# Substitutions in a minibinder against a Gemmatimonadota protein-tyrosine-phosphatase

Target, a protein-tyrosine-phosphatase from Gemmatimonadota: MTQDKPTTYNILFVCTGNTCRSPLAEVIARRALEARGWDHVSVDSAGTSAVWGAPASEGSMTAAEAIGLDLSGHRSQPVTAELVQSADIILAMTPNHVEAVEVLGEDALVSLLSEFIDGPEAGEPIADPIGGSSKEYAEARDRIARAVEGLLVRLSAILSP

Starting binder: DIEAIEALDKAVAEKQKRFRSRRWRRRRRRDDGDDDEERAEAEIYIYLVMMLVRLRARIKRLQ

In silico complex, binder last:
């Protein structure tokens, strides 16, 4: 057994369908990690009621494109016990998502993503924008981005290379 | 030494889950709560999560 591979810290974002909220979180976090040079941290996303292989919703693709991100390659996946076990921290959009993750793995480190927003919105669930306007998708994107930034700032004291 | 770190991780995880449950119940009913108390609760919660991240990162490196 060798030490050639670096230790990877795995972040998993969870929502319901893995087509609206968690794909945005994944791609926002991936870009932020790349900008920081953190190639030892990986991101993924999954859904508590997701099918395999669905694309991101059009509203989320448009919201991502507006900030220079590309979700066209996203394919949905269900959250599984295997994904939960391999994740080092799991960020969920609502308390129901947290509970679903904990059913799959009682030892999982899972938190609401919104707890990492600085300010009074901390801990407010990130609402599903599905069926909403482009404004609702953009609002969800912006809350996710603020929360991801807060998460990575706090992780920098622990995980910086 | 890893067994001691794992024992601490379990204790912190239990505390984090209990604190989170109380925090969620309070927030679901809140419409204009005390901002200083809310801020203090958020800081405690985040501290517990970051302790778990630190402990689990150390466990992973020791393996």
């Amino acid at each position: 057994m060798t030490q050639d591979k670096p230790t990877t810290y795995n972040i998993l974002f969870v929502c319901t369908g893995n087509t609206c909220r968690s794909p945005l979180a994944e791609v926002i976090a991936r870009r932020a990690l790349e900008a920081r040079g953190w190639d030892h941290v990986s991101v993924d996303s999954a859904g508590t009621s997701a099918v395999w292989g669905a694309p991101a919703s059009e509203g989320s693709m448009t919201a991502a494109e507006a900030i220079g991100l590309d979700l066209s390659g996203h394919r949905s996946q269900p959250v599984t016990a295997e994904l939960v076990q391999s994740a080092d921290i799991i960020l969920a959009m609502t308390p129901n998502h947290v509970e679903a993750v904990e059913v799959l793995g009682e030892d999982a480190l899972v938190s609401l993503l919104s707890e990492f927003i600085d300010g009074p919105e901390a801990g407010e669930p990130i609402a599903d924008p599905i069926g909403g306007s482009s404004k609702e998708y953009a609002e969800a994107r912006d809350r996710i981005a603020r929360a991801v930034e807060g998460l990575l700032v706090r992780l920098s004291a622990i995980l910086s290379p | 030494d890893i067994e001691a770190i794992e024992a601490l991780d379990k204790a912190v995880a239990e505390k984090q889950k209990r604190f989170r449950s109380r925090r969620w119940r309070r927030r679901r009913r809140r419409d204009d709560g005390d901002d200083d108390e809310e801020r203090a609760e958020a800081e405690i919660y985040i501290y517990l999560v970051m302790m778990l991240v630190r402990l689990r990162a150390r466990i992973k490196r020791l393996q």

All structures and outcomes below came from a prediction model, not from measurement, and real binding may differ.

## R56W

With the starting design as the template, the R56W variant was a far poorer predicted binder. Arg56, in the binder's second helix, had hydrogen-bonded to the backbone of Asp107 in a target loop. The variant could not be placed reliably, possibly because a rigid indole cannot reproduce the reach and bonding geometry of arginine.

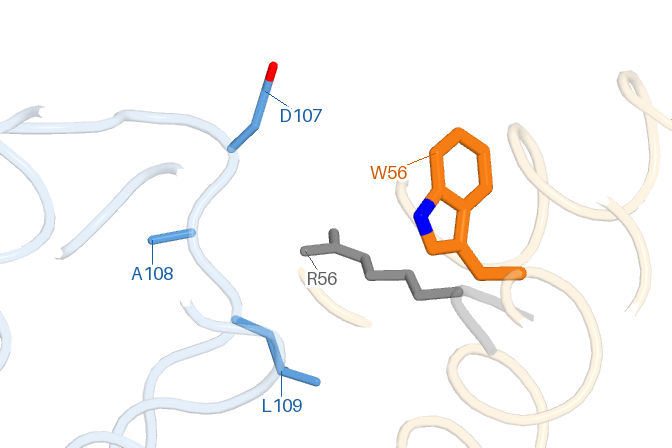
R56W laid onto the template's pose near target Asp107, Ala108 and Leu109, with the old side chain gray, the new one orange and target residues blue. Only one of the repeated predictions is pictured each time, with dashes for its possible hydrogen bonds; the description keeps to bonds found in a majority of the models.

## R23Q and R54D

This pair left the score essentially unchanged. In the binder's first helix, Arg23 had lain against target Glu115 and formed a salt bridge with it, whereas Gln23 only grazed it. In the second helix, Asp54 kept the contact that Arg54 had made with target Ile158. Neither arginine appeared essential, although opposing effects could have cancelled.

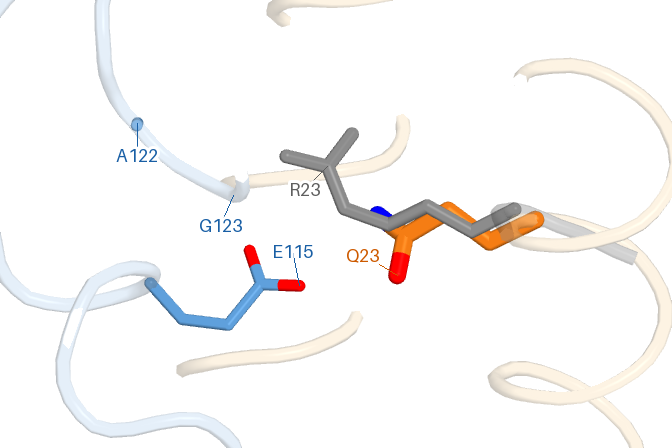
R23Q with target Glu115, Ala122 and Gly123.

## L52V

L52V made binding much less likely, by the model. Leu52, in the binder's second helix, had rested against Leu109 on a target strand, and with valine the complex became uncertain. The shorter, β-branched side chain may have failed to reach this hydrophobic partner.

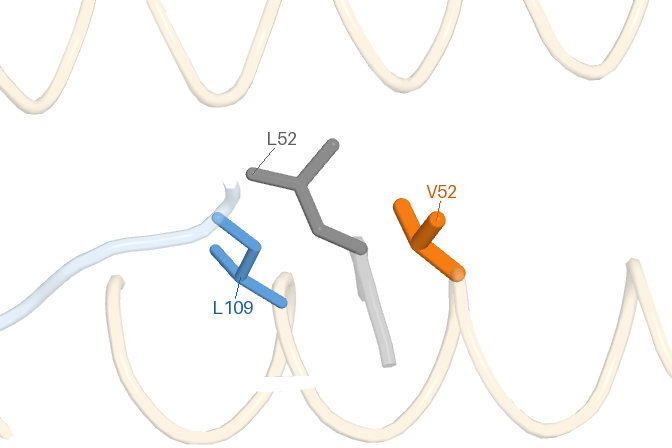
L52V laid onto the template's pose beside target Leu109.

## R23V and M50E

The variant carrying R23V and M50E scored about level with the template. Val23 made no lasting contact with the target. Met50, in the second helix, had touched target Phe116, Arg154 and Ile158; Glu50 retained only Arg154, now with a salt bridge, and binder Glu43 also paired with that arginine. The new charge pairs may have offset the lost contacts.

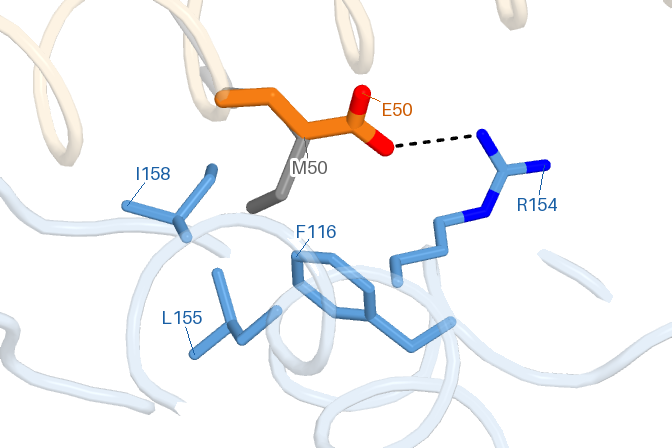
M50E with target Phe116, Arg154, Leu155 and Ile158.

## R27Q and I46Y

Together, R27Q and I46Y were expected to give a much weaker binder. Arg27, in the first helix, had lain against target Gly123, but Gln27 only brushed Ala122 and Gly123. Ile46, in the second helix, had nestled among target Glu115, Phe116 and Arg154. Tyr46 gained a hydrogen bond to the Glu115 backbone but lost Phe116. The ring may have been too bulky, although the two substitutions were not separated.

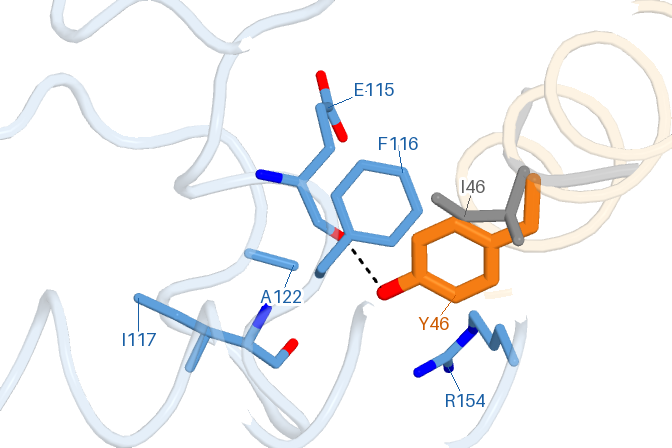
I46Y with target Glu115, Phe116, Ile117, Ala122 and Arg154.

## V53K and R54Y

This variant was far inferior by the score. Binder Val53 had met Leu155 and Ile158 on a target helix, and Arg54 had also touched Ile158. No dependable arrangement emerged after the change. A charged lysine on this hydrophobic patch was a plausible cause, but the tyrosine could also have contributed.

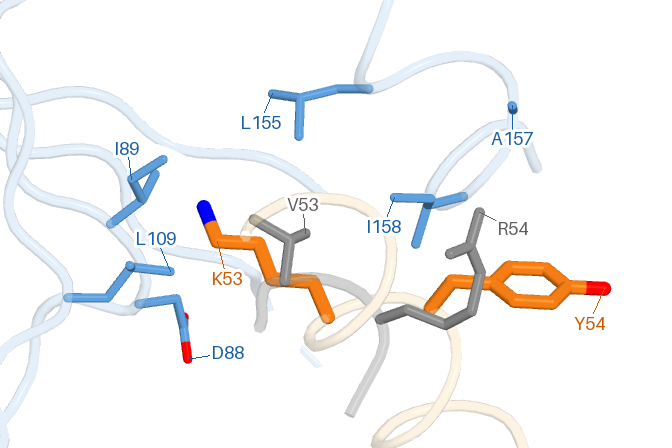
V53K and R54Y laid onto the template's pose near target Ile89, Leu109, Leu155 and Ile158.

## L52I

L52I gave a much poorer predicted binder. The model could not settle on a complex once binder Leu52, the partner of target Leu109, was replaced. Isoleucine matches leucine in size and is similarly hydrophobic, so shape probably mattered. Like valine, it branches at the β-carbon, which restricts its orientations in a helix.

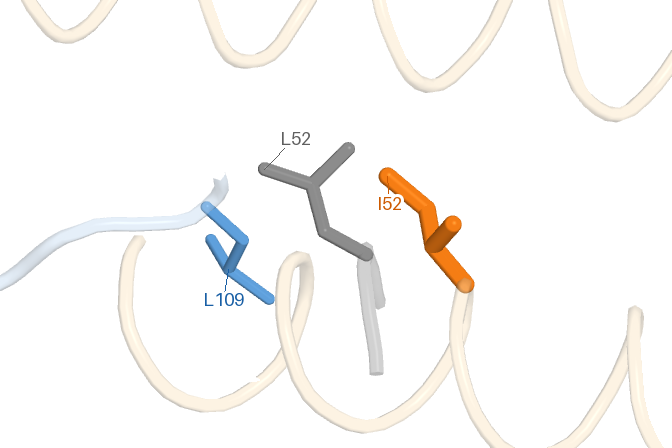
L52I laid onto the template's pose beside target Leu109.

## K60N

The K60N variant was less likely to bind, by the model. Near the end of the second helix, Lys60 had touched target Thr7, hydrogen-bonded to the Thr8 backbone and formed a salt bridge with Asp88. The variant adopted a different pose, with Asn60 bonded to the backbone of target Gly119. The long, charged lysine had probably helped hold the original orientation.

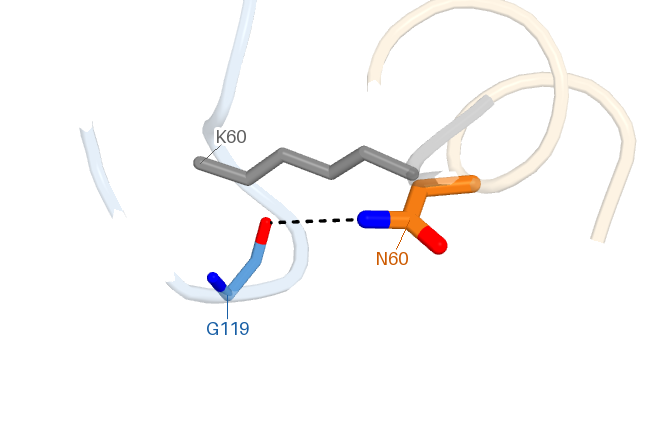
K60N near target Gly119, with the old binder laid onto the new pose.

## R20F

Predicted binding fell sharply with R20F. Arg20, in the binder's first helix, had formed a salt bridge with target Glu102 and a hydrogen bond to the Val110 backbone. Phenylalanine can supply neither, which may explain why the variant's placement was unreliable.

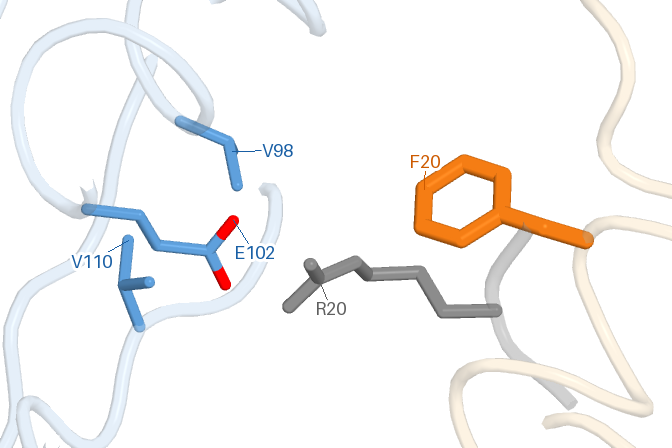
R20F laid onto the template's pose near target Val98, Glu102 and Val110.

## R20E

R20E was expected to be a far weaker binder than the template. Glu20 put a negative charge close to target Glu102, replacing attraction with likely repulsion, and binder Trp24 lost its contact with target Val98. Both replacements of Arg20 thus pointed to a need for a positively charged hydrogen-bond donor.

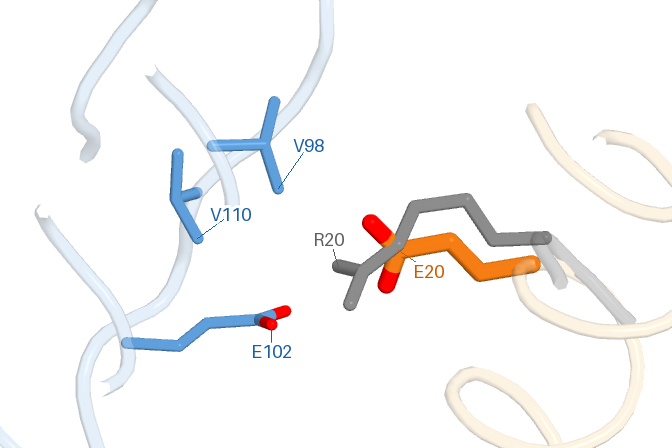
R20E with target Val98, Glu102 and Val110.

## R54L

R54L produced a better predicted binder and became the template. Leu54 lay against target Ile158, as arginine had, and binder Gln16 gained a hydrogen bond to the backbone of target Val110. A compact hydrophobic side chain plausibly suited Ile158 more than a charged one, though the earlier tolerance of aspartate suggested a preference rather than a requirement.

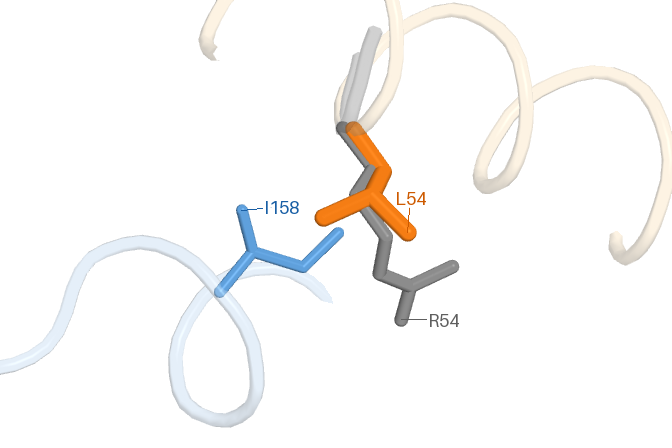
R54L with target Ile158.

## R27K and I46V

Added to the R54L template, this pair was superior by the score, and both substitutions were carried forward. In that template, Arg27 had touched target Gly123, hydrogen-bonded to the Ala122 backbone and formed a salt bridge with Glu124. Lys27 preserved all of this and also lay against Glu124. Val46 kept the contacts of Ile46 with target Glu115, Phe116 and Arg154. These small differences did not reveal which substitution was responsible.

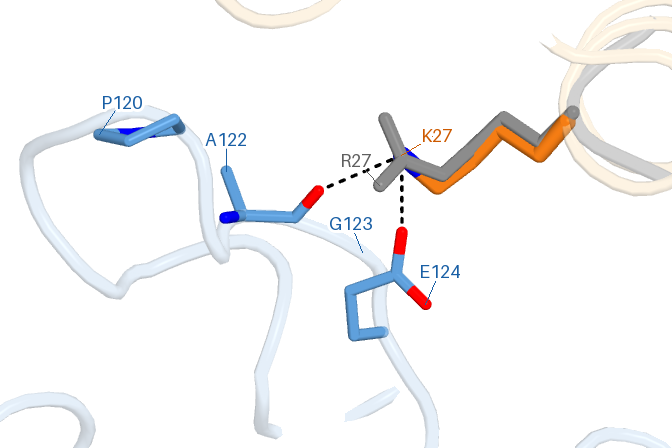
R27K with target Pro120, Ala122, Gly123 and Glu124.

## R23K and R61D

The R23K and R61D variant was a poorer predicted binder than the new template. Lys23 kept the salt bridge with target Glu115 but lost Arg23's close packing there and its hydrogen bond to the Ala122 backbone. Binder Lys27 also lost target Gly123, while Met50 gained Ile158. Position 61, near the binder's C-terminus, had no persistent target contact either way. A looser hold on the target loop was possible, but an indirect effect of Asp61 was not excluded.

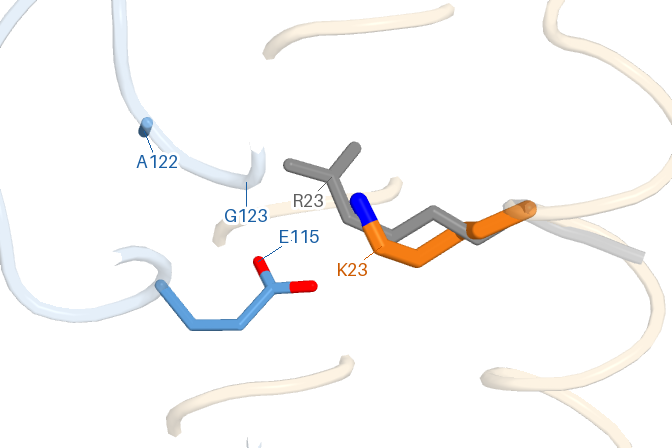
R23K with target Glu115, Ala122 and Gly123.

## A42H

A42H lowered the likelihood of binding, by the model. Ala42, in the second helix, had only skimmed target Ala122. His42 pressed against Ala122 and Glu115 and hydrogen-bonded to the Glu115 backbone. Binder Met50 and Val53 also gained hydrophobic contacts, but Arg23 lost its bond to target Ala122. The larger side chain may have crowded that loop, outweighing the added contacts.

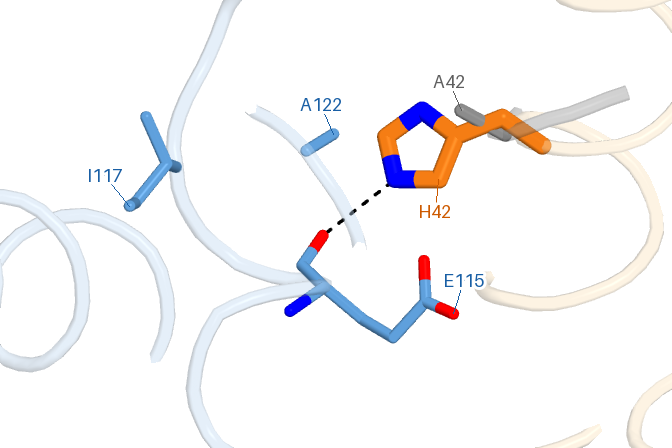
A42H with target Glu115, Ile117 and Ala122.

## Y45F and V53T

Combining Y45F with V53T gave a variant far inferior by the score. In the second helix, Phe45 still touched target Ser111 and Glu115 but lacked the hydroxyl that had bonded to Ser111. Thr53 retained target Tyr9 and Ile158 but lost Leu155, and brought a polar group into a hydrophobic patch. New contacts from binder Val49 and Met50 to target Phe116, and from Met50 to Ile158, evidently did not compensate.

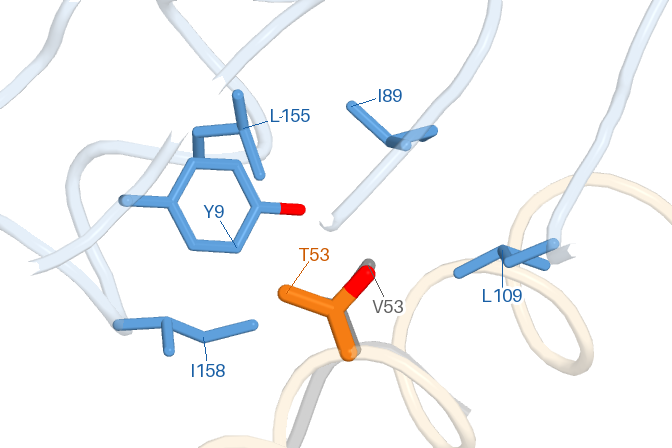
V53T with target Tyr9, Ile89, Leu109, Leu155 and Ile158.

## Y45F and R61D

With Y45F and R61D, the binder was expected to be weaker than the template. Phe45 kept target Glu115 but lost all contact with Ser111, while Asp61 stayed clear of lasting target contacts. Both Y45F variants lacked the Ser111 hydrogen bond, suggesting that it mattered, although neither isolated it. The steeper drop with V53T hinted at a separate cost for threonine.

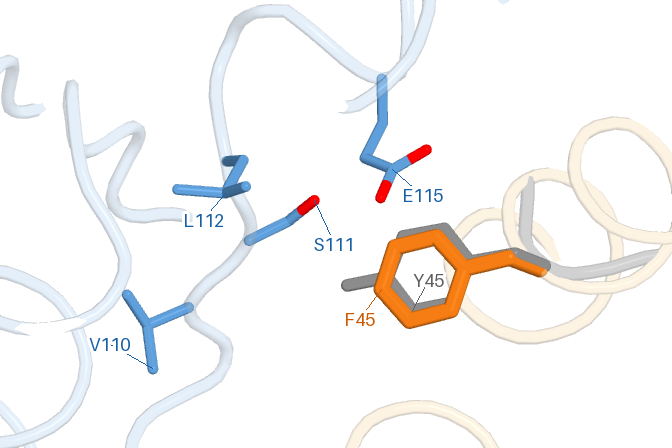
Y45F with target Val110, Ser111, Leu112 and Glu115.

## The resulting design

The best design overall carried R27K, I46V and R54L. It was a better predicted binder than the starting design, and its interface was modelled with confidence.

Final binder: DIEAIEALDKAVAEKQKRFRSRRWRRKRRRDDGDDDEERAEAEIYVYLVMMLVLLRARIKRLQ

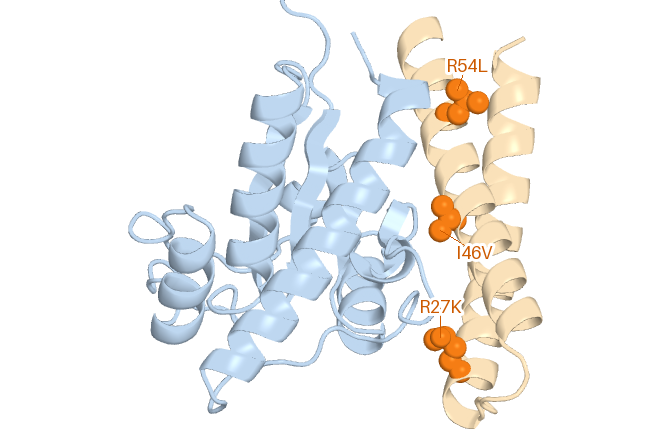
The final complex, with the target pale blue, the binder pale orange and side chains differing from the start as orange spheres.

## What the predictions favored

On the binder's second helix, the predictions favored closely fitted hydrophobic side chains: Leu52 against target Leu109, Val53 against Tyr9, Leu155 and Ile158, Leu54 against Ile158, and, on paired evidence, Val46 beside Phe116. On the first helix, Trp24 covered target Pro95, Val98 and Leu112, but was never varied.

Among polar contacts, they favored positive side chains facing acidic target residues: Arg20 at Glu102, Lys60 at Asp88 and, less certainly, Lys27 at Glu124. They also supported keeping Arg56 at the target's Asp107 backbone and probably the Tyr45 hydroxyl at Ser111. Binder positions 23 and 50 were tolerant in the starting design, though Arg23 may have mattered more once it reached target Ala122.

The predictions argued against β-branching at binder position 52, acidic or aromatic residues at 20, tryptophan at 56, a short neutral residue at 60 and extra bulk at 42. Paired substitutions also cast doubt on a large ring at 46 and on polar or charged side chains at 53.